# Side-chain edits in an antibody Fv against a Nocardioides nucleotidyl transferase domain protein

Target, a polymerase nucleotidyl transferase domain-containing protein from Nocardioides: MSKTAAPARKPLSGPTGRRVAACRAELLEVLRRHGVTNPEIFGSAARGDDREGSDVDLLVDFPPGTSIIDIIGIQHELEDLLGVPVDLVPRSGLKERVRSRAAKDLLPL

Starting Fv, heavy chain (HC) and light chain (LC): VH: EVQLVESGGGLVQPGGSLRLSCAASGYSFGDSAINWVRQAPGKGLEWVGWILTAKGTTTYAADFKRRFTFSLDTSKSTAYLQMNSLRAEDTAVYYCAKKVFDLDKGGVSKEVWGQGTLVTVSS VL: DIQLTQSPSSLSASVGDRVTITCSASQDISKFLNWYQQKPGKAPKVLIYFADRLESGVPSRFSGSGSGTDFTLTISSLQPEDFATYYCQQKYSYPYTFGQGTKVEIK

Co-folded model of the target and the binder:
Amino acid sequence: MSKTAAPARKPLSGPTGRRVAACRAELLEVLRRHGVTNPEIFGSAARGDDREGSDVDLLVDFPPGTSIIDIIGIQHELEDLLGVPVDLVPRSGLKERVRSRAAKDLLPL
Amino acid sequence: EVQLVESGGGLVQPGGSLRLSCAASGYSFGDSAINWVRQAPGKGLEWVGWILTAKGTTTYAADFKRRFTFSLDTSKSTAYLQMNSLRAEDTAVYYCAKKVFDLDKGGVSKEVWGQGTLVTVSS
Amino acid sequence: DIQLTQSPSSLSASVGDRVTITCSASQDISKFLNWYQQKPGKAPKVLIYFADRLESGVPSRFSGSGSGTDFTLTISSLQPEDFATYYCQQKYSYPYTFGQGTKVEIK
């Protein structure tokens, strides 16, 4: 069964999205041990229109008192796991900058 | 098919410098966390650090941070380990390693290692 | 740094024996532990990742178990090609340390 040109995209069906799926248990455990909760993936990987090397965008809740240095460290751990850039976005910051349109991409992990 | 080949090892005097190469084939170079691990003769394994090929992000074990530098040449699909101020204790086989994803099979992964390159630091 | 202590440091066994190797971590590392096999003159090869997941292409006689601080690699029926040194590695926090190794000799 061939795919049509539009819409050919399923969530997590592109190269980066499939890496996330393959490493889901490890990814969730990294987040858990840092107290990071409610992870949702968004952006091209979530939509399934990512390309080789596309980054991973995760919307998360951080524990109180999490520093920027802490966030960078967690991002590096996930980048080591997935081999692609990772952006951890605080849910509180998203509410200020992003309207409901971006929320349509959200996919709970 | 995914292969990593280290090169650039050899004999070097204490205080000298050496650049190791990790040449990659069989995958997109921009999709890697390249880890470096070394093993002194007859000893165990020691993690040196890693570099993200897409972004150039690096992390080093503290013992190496001042003297070792990772870099990339994407046109050659090659990661580099620049070692400076070498000491006898840096004598080791140096390996690079990465995780490979088989996207045709739901993203099944495995870890691939090069064969290693020997660095000998001796007068 | 997280220390990993393997036991035993070496062992001898016969073809067909069940072999177990343990790895104890100096702190809780969850399931972030890999097992490697290294034959003389060769690079290490991943056998097990995330404590208990078999790497693609690794024979099913190898298995891993454990979480937290205590981990086990099991070879259910030792084969002549399993002569090697085995290492555990934690990937919980930097630096990603290895155990000291366990040498398995075939009688």
């Amino acid at each position: 069964m061939s795919k049509t040109a539009a819409p050919a995209r399923k969530p997590l069906s592109g190269p980066t999205g499939r890496r996330v799926a393959a490493c889901r248990a490890e990814l969730l455990e990294v987040l858990r041990r840092h107290g990071v909760t409610n992870p949702e993936i968004f952006g091209s990987a979530a939509r399934g229109d990512d390309r080789e090397g596309s980054d991973v965008d995760l919307l998360v809740d951080f524990p109180p008192g999490t520093s920027i240095i802490d966030i960078i460290g967690i991002q590096h751990e996930l980048e080591d796991l997935l081999g692609v850039p990772v952006d951890l976005v605080p849910r509180s910051g998203l509410k200020e900058r992003v309207r409901s349109r971006a929320a349509k991409d959200l996919l709970p992990l | 098919e995914v292969q990593l080949v280290e090169s650039g090892g050899g004999l070097v005097q204490p205080g000298g410098s050496l650049r190791l190469s990790c040449a990659a084939s069989g995958y997109s170079f921009g999709d890697s966390a390249i880890n470096w691990v070394r093993q002194a003769p007859g000893k165990g394994l020691e993690w040196v650090g890693w570099i993200l090929t897409a972004k150039g992000t690096t992390t080093y074990a503290a013992d190496f941070k001042r003297r070792f530098t990772f870099s990339l040449d994407t046109s050659k699909s090659t990661a580099y380990l620049q070692m400076n101020s070498l000491r006898a204790e840096d004598t080791a086989v140096y390996y690079c390693a990465k995780k490979v994803f088989d996207l045709d099979k739901g993203g099944v992964s495995k870890e691939v290692w090069g064969q290693g390159t020997l660095v000998t630091v001796s007068s | 740094d997280i220390q990993l202590t393997q036991s035993p440091s070496s062992l001898s066994a016969s073809v067909g024996d069940r072999v177990t190797i343990t790895c104890s971590a100096s702190q809780d590392i969850s399931k972030f532990l890999n097992w490697y096999q290294q034959k003389p003159g060769k690079a290490p090869k991943v056998l097990i990742y995330f404590a208990d997941r078999l790497e693609s292409g690794v024979p099913s006689r190898f298995s891993g178990s454990g979480s937290g601080t205590d981990f086990t690699l099991t070879i259910s029926s030792l084969q002549p090609e399993d002569f090697a040194t085995y290492y555990c590695q934690q990937k919980y926090s930097y630096p990603y340390t290895f155990g000291q190794g366990t040498k398995v000799e075939i009688k």

The site is mostly helical, covering target P15 to R33 and H76 to L82, with loop residues E52, G53 and G83 to P85 alongside. It includes arginines (R18, R19, R33), acids (E26, E29, E52, E79, D80) and nonpolar residues such as C23, V30 and L82. All structures and binding effects here come from a prediction model and are plausible estimates, not measurements.

Numbering is sequential along each chain, and binder residues are marked HC or LC. Each variant is compared with the parent, the best design up to that point.

1. HC F101→M replaces a CDR-H3 ring lying against target R19, A22, C23 and L82. Predicted affinity is lower. Methionine reaches only R19 and C23, suggesting that a flexible chain covers this patch less well than a broad ring.

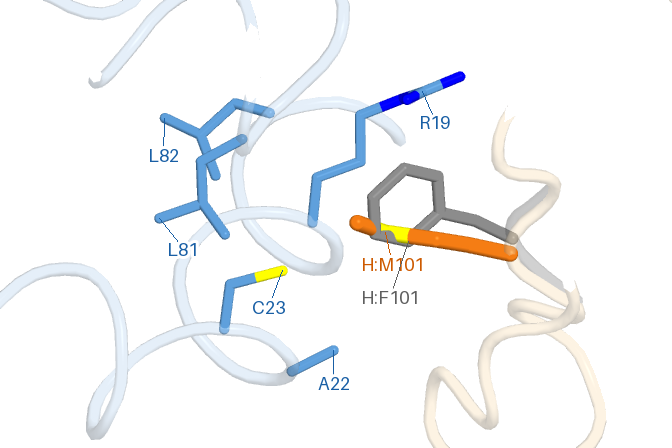
HC F101→M near target R19, A22, C23 and L82, with the old side chain gray, the new one orange and target residues blue. These views use one predicted model apiece and draw its polar contacts as dashes; only those that persist from model to model count as bonds in the text.

2. HC D31→K is combined with LC F32→H. The CDR-H1 aspartate forms a salt bridge and a backbone hydrogen bond with target R19, bonds to the G53 backbone and sits near the like-charged E52. The CDR-L1 ring touches target E29 and V30. The variant is predicted to bind far worse, and the model cannot place it reliably. Repulsion between lysine and R19 or poorer nonpolar contact from histidine could each contribute.

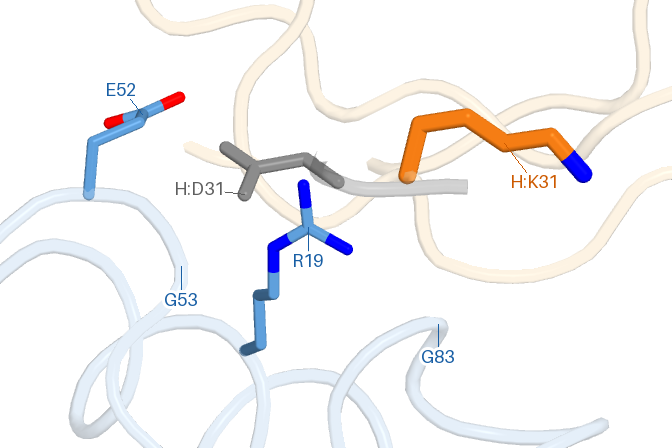
HC D31→K, overlaid on the parent's pose, with target R19, E52 and G53.

3. HC F101→I and LC Y92→V alter the ring over target R19, A22, C23 and L82 and a CDR-L3 residue that rests against target R33 and bonds to it through the backbone. Together they are predicted to impair binding. Isoleucine touches only R19, while valine stays against R33 without the hydrogen bond. Either reduction could account for the result.

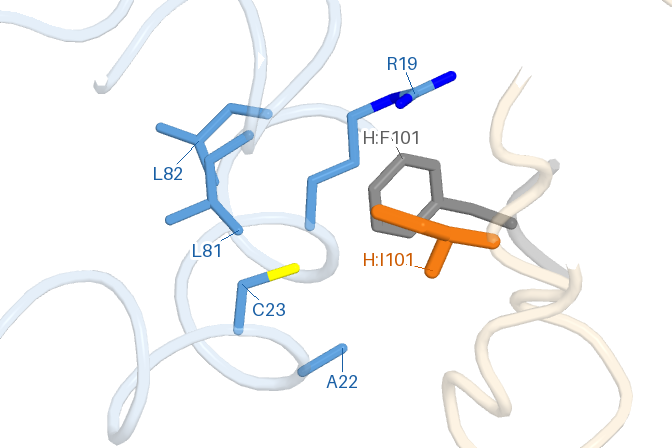
HC F101→I with target R19, A22, C23 and L82.

4. HC S28→N changes a CDR-H1 serine in contact with target E52. Predicted affinity is about the same. Asparagine only grazes E52, so this contact probably contributes little.

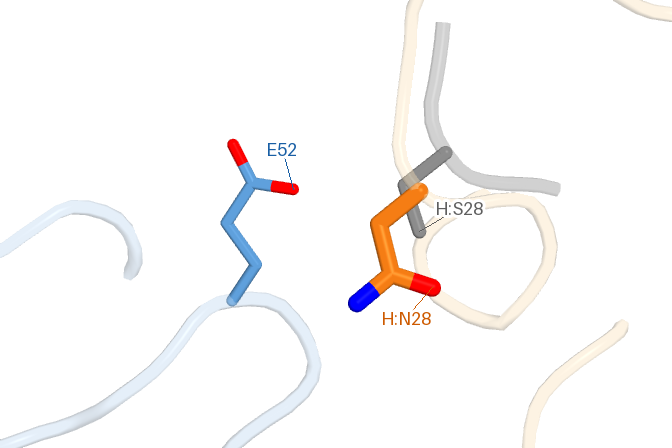
HC S28→N beside target E52.

5. HC L52→S shortens a CDR-H2 side chain lying across target E79, G83 and V84. The result is a predicted loss. Serine hydrogen-bonds to E79 but leaves G83 and V84, and one polar bond apparently cannot replace leucine's nonpolar coverage.

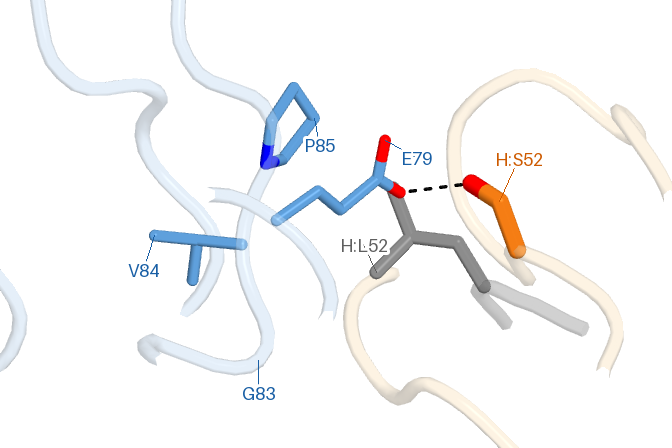
HC L52→S with target E79, G83, V84 and P85.

6. HC A33→N enlarges a CDR-H1 residue that touches target D80. Predicted binding is essentially unchanged. Asparagine bonds to both the side chain and backbone of D80 and contacts G83. The cost of removing water from these polar groups may cancel the benefit.

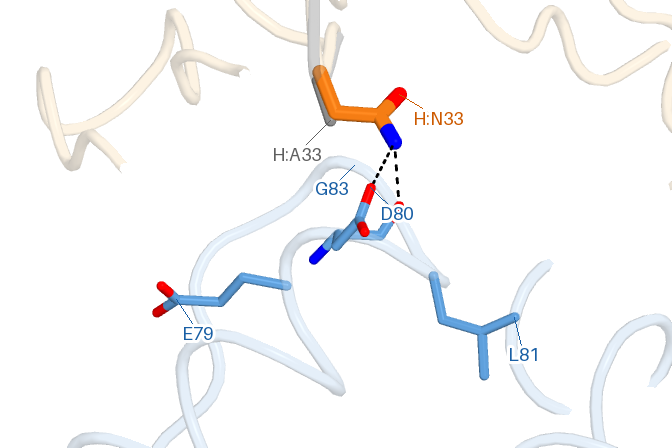
HC A33→N with target E79, D80, L81 and G83.

7. HC D31→N and HC A33→V neutralize the aspartate near target R19, E52 and G53 and add bulk to the alanine against target D80. The pair is predicted to improve binding, and this variant becomes the parent. Asparagine keeps only the backbone bond to R19, valine stays against D80, and HC W50 gains a hydrogen bond to D80. Relief of repulsion from E52 may outweigh the lost salt bridge, or valine may fit more snugly; neither edit is tested alone.

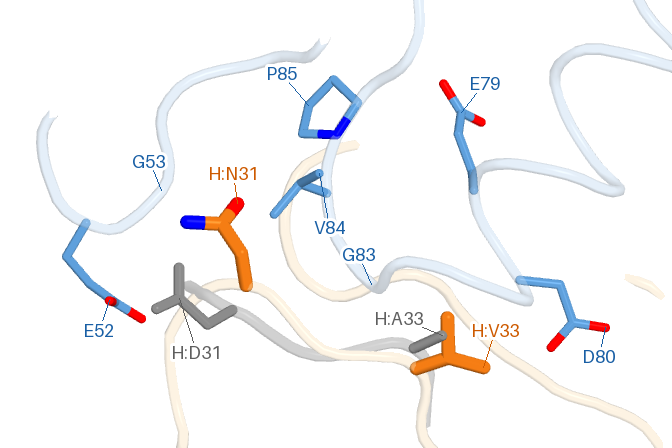
HC D31→N and HC A33→V with target E52, G53, D80 and G83.

8. HC F101→D and HC L103→I both lie in CDR-H3. The ring now covers target R19, C23 and L82, while the leucine touches target P15 and R18 and bonds to R18 through its backbone. Predicted affinity is lower. Aspartate forms a salt bridge with R19 but leaves C23 and L82, isoleucine makes no lasting contact, and HC K99 loses its bond to the target L81 backbone. Reduced nonpolar contact at either position is a likely cause.

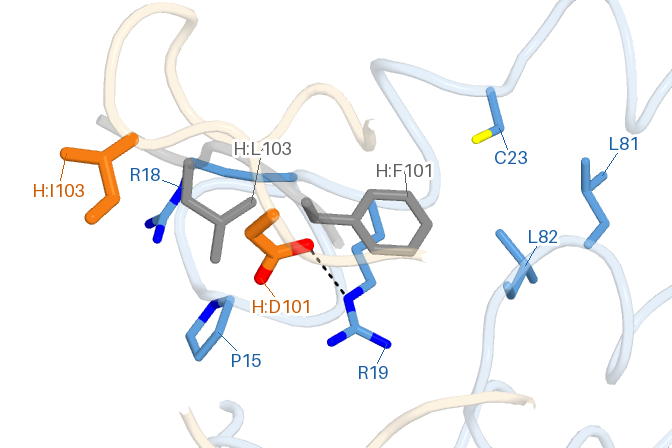
HC F101→D and HC L103→I with target P15, R18, R19, C23 and L82.

9. HC V33→L lengthens the residue against target D80, and HC K99→E reverses the charge of the CDR-H3 lysine bonded to the target L81 backbone. A large predicted loss follows, with no dependable binding geometry. Glutamate cannot donate a hydrogen bond to a backbone carbonyl and may be repelled by D80, while leucine may be too large. Their effects cannot be separated.

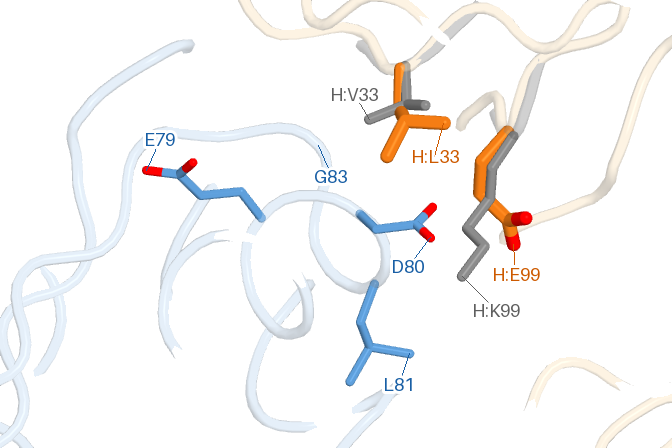
HC V33→L and HC K99→E, overlaid on the parent's pose, with target E79, D80, L81 and G83.

10. HC K110→F replaces a CDR-H3 lysine that has no persistent target contact. The edit is predicted to be neutral. Phenylalanine makes no such contact either, which probably explains the tolerance.

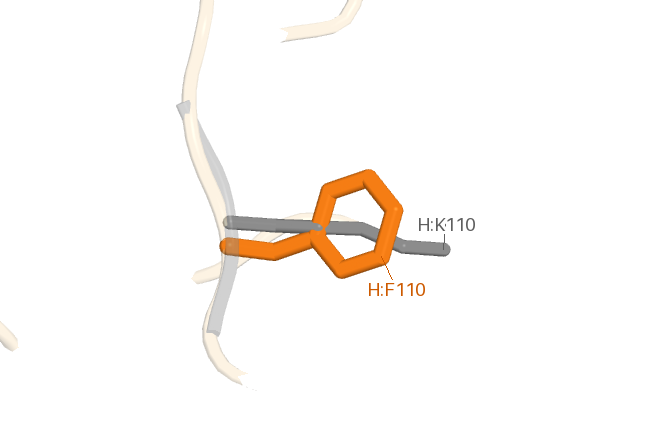
HC K110→F, with no target residue close enough to draw.

11. LC E55→A removes a CDR-L2 acid that does not consistently touch the target. Predicted affinity is higher, and the edit is carried forward into the new parent. Alanine also stays clear of the target, but HC D104 gains a salt bridge with target R18 as HC L103 leaves target P15. Removing a negative charge may ease the approach to this acid-rich site or let CDR-H3 shift, though the contacts do not establish the cause.

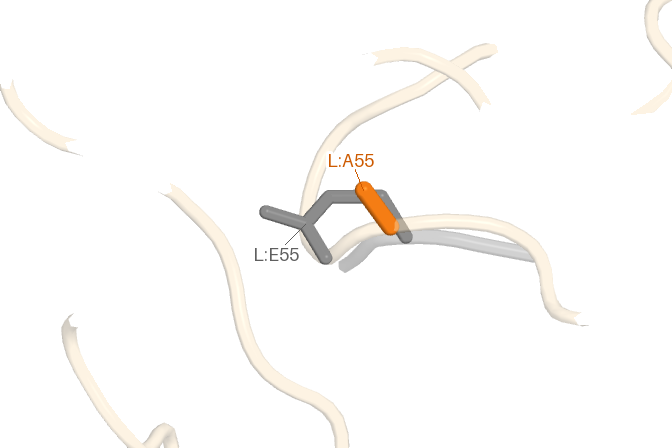
LC E55→A, with no target residue within drawing range.

12. HC S32→I changes a CDR-H1 residue joined to target G83 by a hydrogen bond between their backbones. The variant is predicted to bind worse. Isoleucine only brushes G83, and the salt bridge from HC D104 to target R18 disappears. A bulkier side chain probably disturbs the loop's fit.

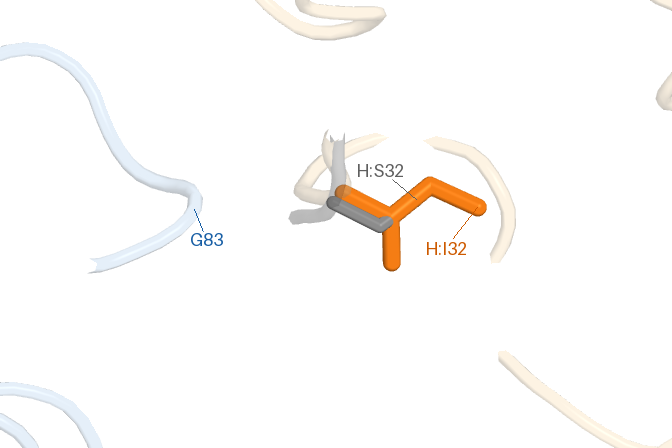
HC S32→I beside target G83.

13. HC D104→N neutralizes the CDR-H3 aspartate paired with target R18. Predicted affinity holds roughly level. Asparagine has no stable contact, and HC W50 loses its bond to target D80 while HC L52 reaches target P85. The salt bridge thus seems dispensable and is unlikely to explain the predicted gain in variant 11.

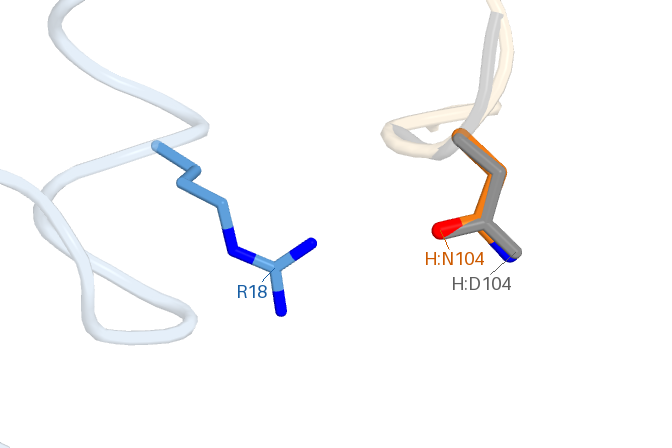
HC D104→N beside target R18.

14. HC F101→D, this time alone, replaces the ring over target R19, C23 and L82. Predicted affinity is much lower. Aspartate touches R19 and forms a salt bridge with it, but C23 and L82 are left uncovered. HC K99 also loses its bond to target L81, and HC W50 its contact with target H76. As with methionine and isoleucine, the likely problem is incomplete coverage of the patch, here compounded by a charge beside nonpolar residues.

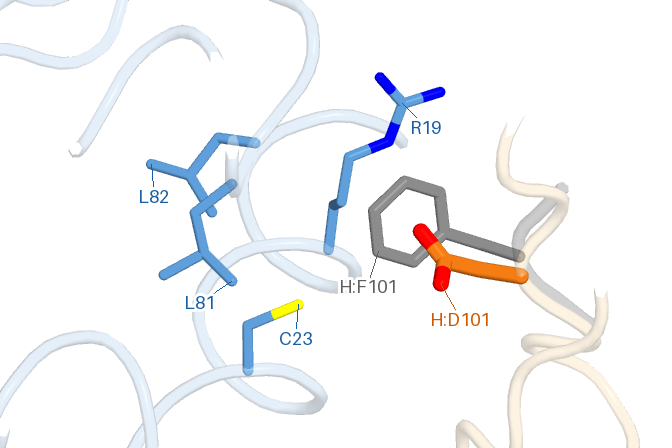
HC F101→D with target R19, C23, L81 and L82.

15. LC Y92→Q replaces the tyrosine that lies against target R33 and hydrogen-bonds to it. There is no appreciable change in predicted binding. Glutamine keeps both interactions and adds a backbone bond, suggesting that a long polar side chain serves as well as the ring.

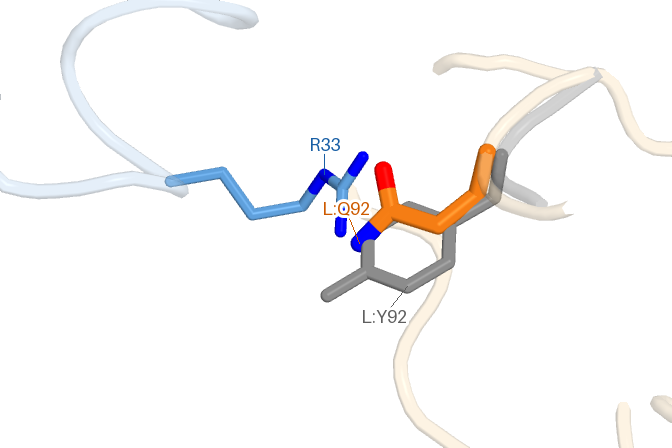
LC Y92→Q beside target R33.

16. HC G107→D adds a side chain to a CDR-H3 glycine that just reaches target A22, and LC F50→L replaces a CDR-L2 ring spanning target A25, E26 and E29. The pair is predicted to impair binding severely. Aspartate contacts A22, and leucine retains only E26. HC K99 trades its bond to target L81 for a salt bridge with E26, LC R53 loses its own bridge to E26, and LC Y92 loses its bond to target R33. Crowding by the new acid, loss of the ring or both may drive this rearrangement.

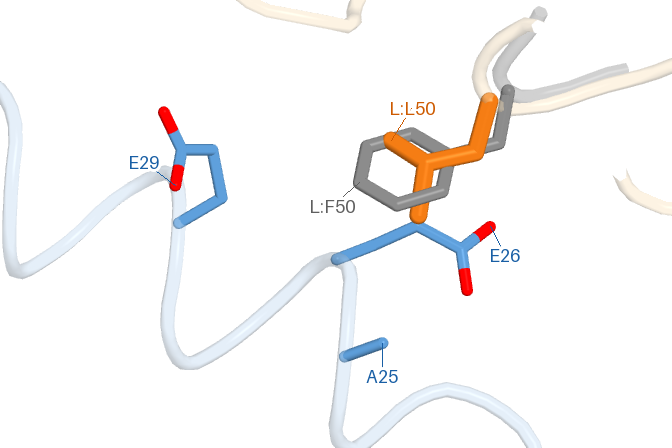
LC F50→L with target A25, E26 and E29.

17. HC S32→F puts a ring at the position whose backbone bonds to target G83. The predicted loss is large. That bond survives, but HC N31 loses its hydrogen bonds to target R19 and E52, and HC L52 separates from G83. As with isoleucine, extra bulk appears to displace neighboring contacts.

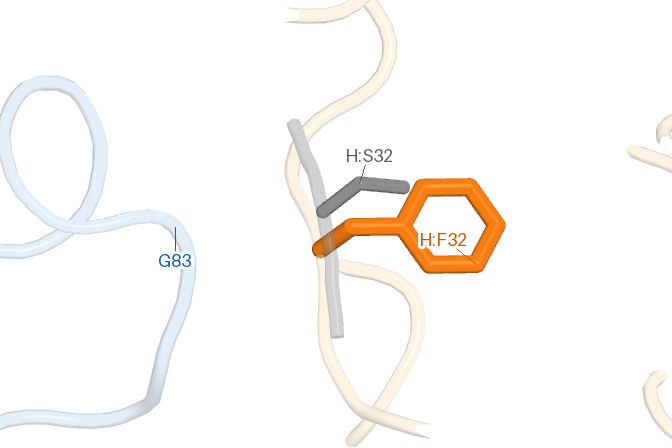
HC S32→F beside target G83.

The best design overall is variant 11, which carries HC D31→N, HC A33→V and LC E55→A. It is predicted to bind far better than the starting Fv, and its interface is modelled with confidence.

Final sequence: VH: EVQLVESGGGLVQPGGSLRLSCAASGYSFGNSVINWVRQAPGKGLEWVGWILTAKGTTTYAADFKRRFTFSLDTSKSTAYLQMNSLRAEDTAVYYCAKKVFDLDKGGVSKEVWGQGTLVTVSS VL: DIQLTQSPSSLSASVGDRVTITCSASQDISKFLNWYQQKPGKAPKVLIYFADRLASGVPSRFSGSGSGTDFTLTISSLQPEDFATYYCQQKYSYPYTFGQGTKVEIK

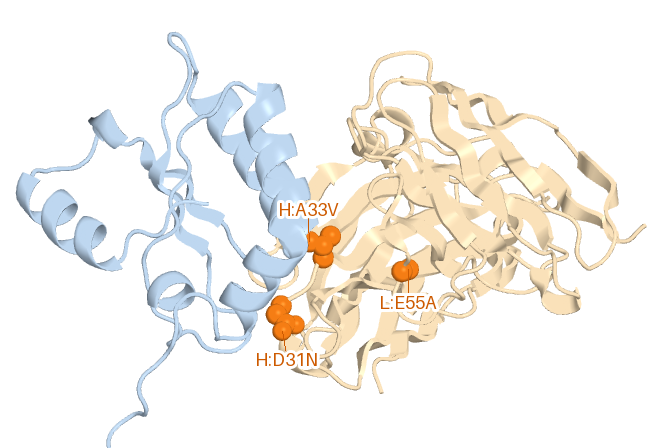
The final complex, with the target pale blue, the binder pale orange and side chains that differ from the start shown as orange spheres.

For this target, the predictions favor phenylalanine at HC 101 over target R19, C23 and L82, leucine at HC 52 across target E79, G83 and V84, and a small residue at HC 32, whose backbone pairs with target G83. They also favor neutral asparagine at HC 31 together with valine at HC 33, and alanine over glutamate at LC 55. Lysine at HC 99, leucine at HC 103 and the rings at LC 32 and LC 50 appear worth keeping, although each is changed only alongside another edit. HC W50 and LC Y96 at target D80, and LC R53 at target E26, contribute further contacts but are never varied.

HC 28, HC 104, HC 110 and LC 92 each tolerate the single edit tried, with LC 92 keeping a hydrogen-bonding side chain against target R33. The predictions argue against adding bulk at HC 32 and against trading broad nonpolar contact for a lone hydrogen bond or salt bridge. More tentatively, they disfavor charge reversals at HC 31 and HC 99 and an acid at HC 107.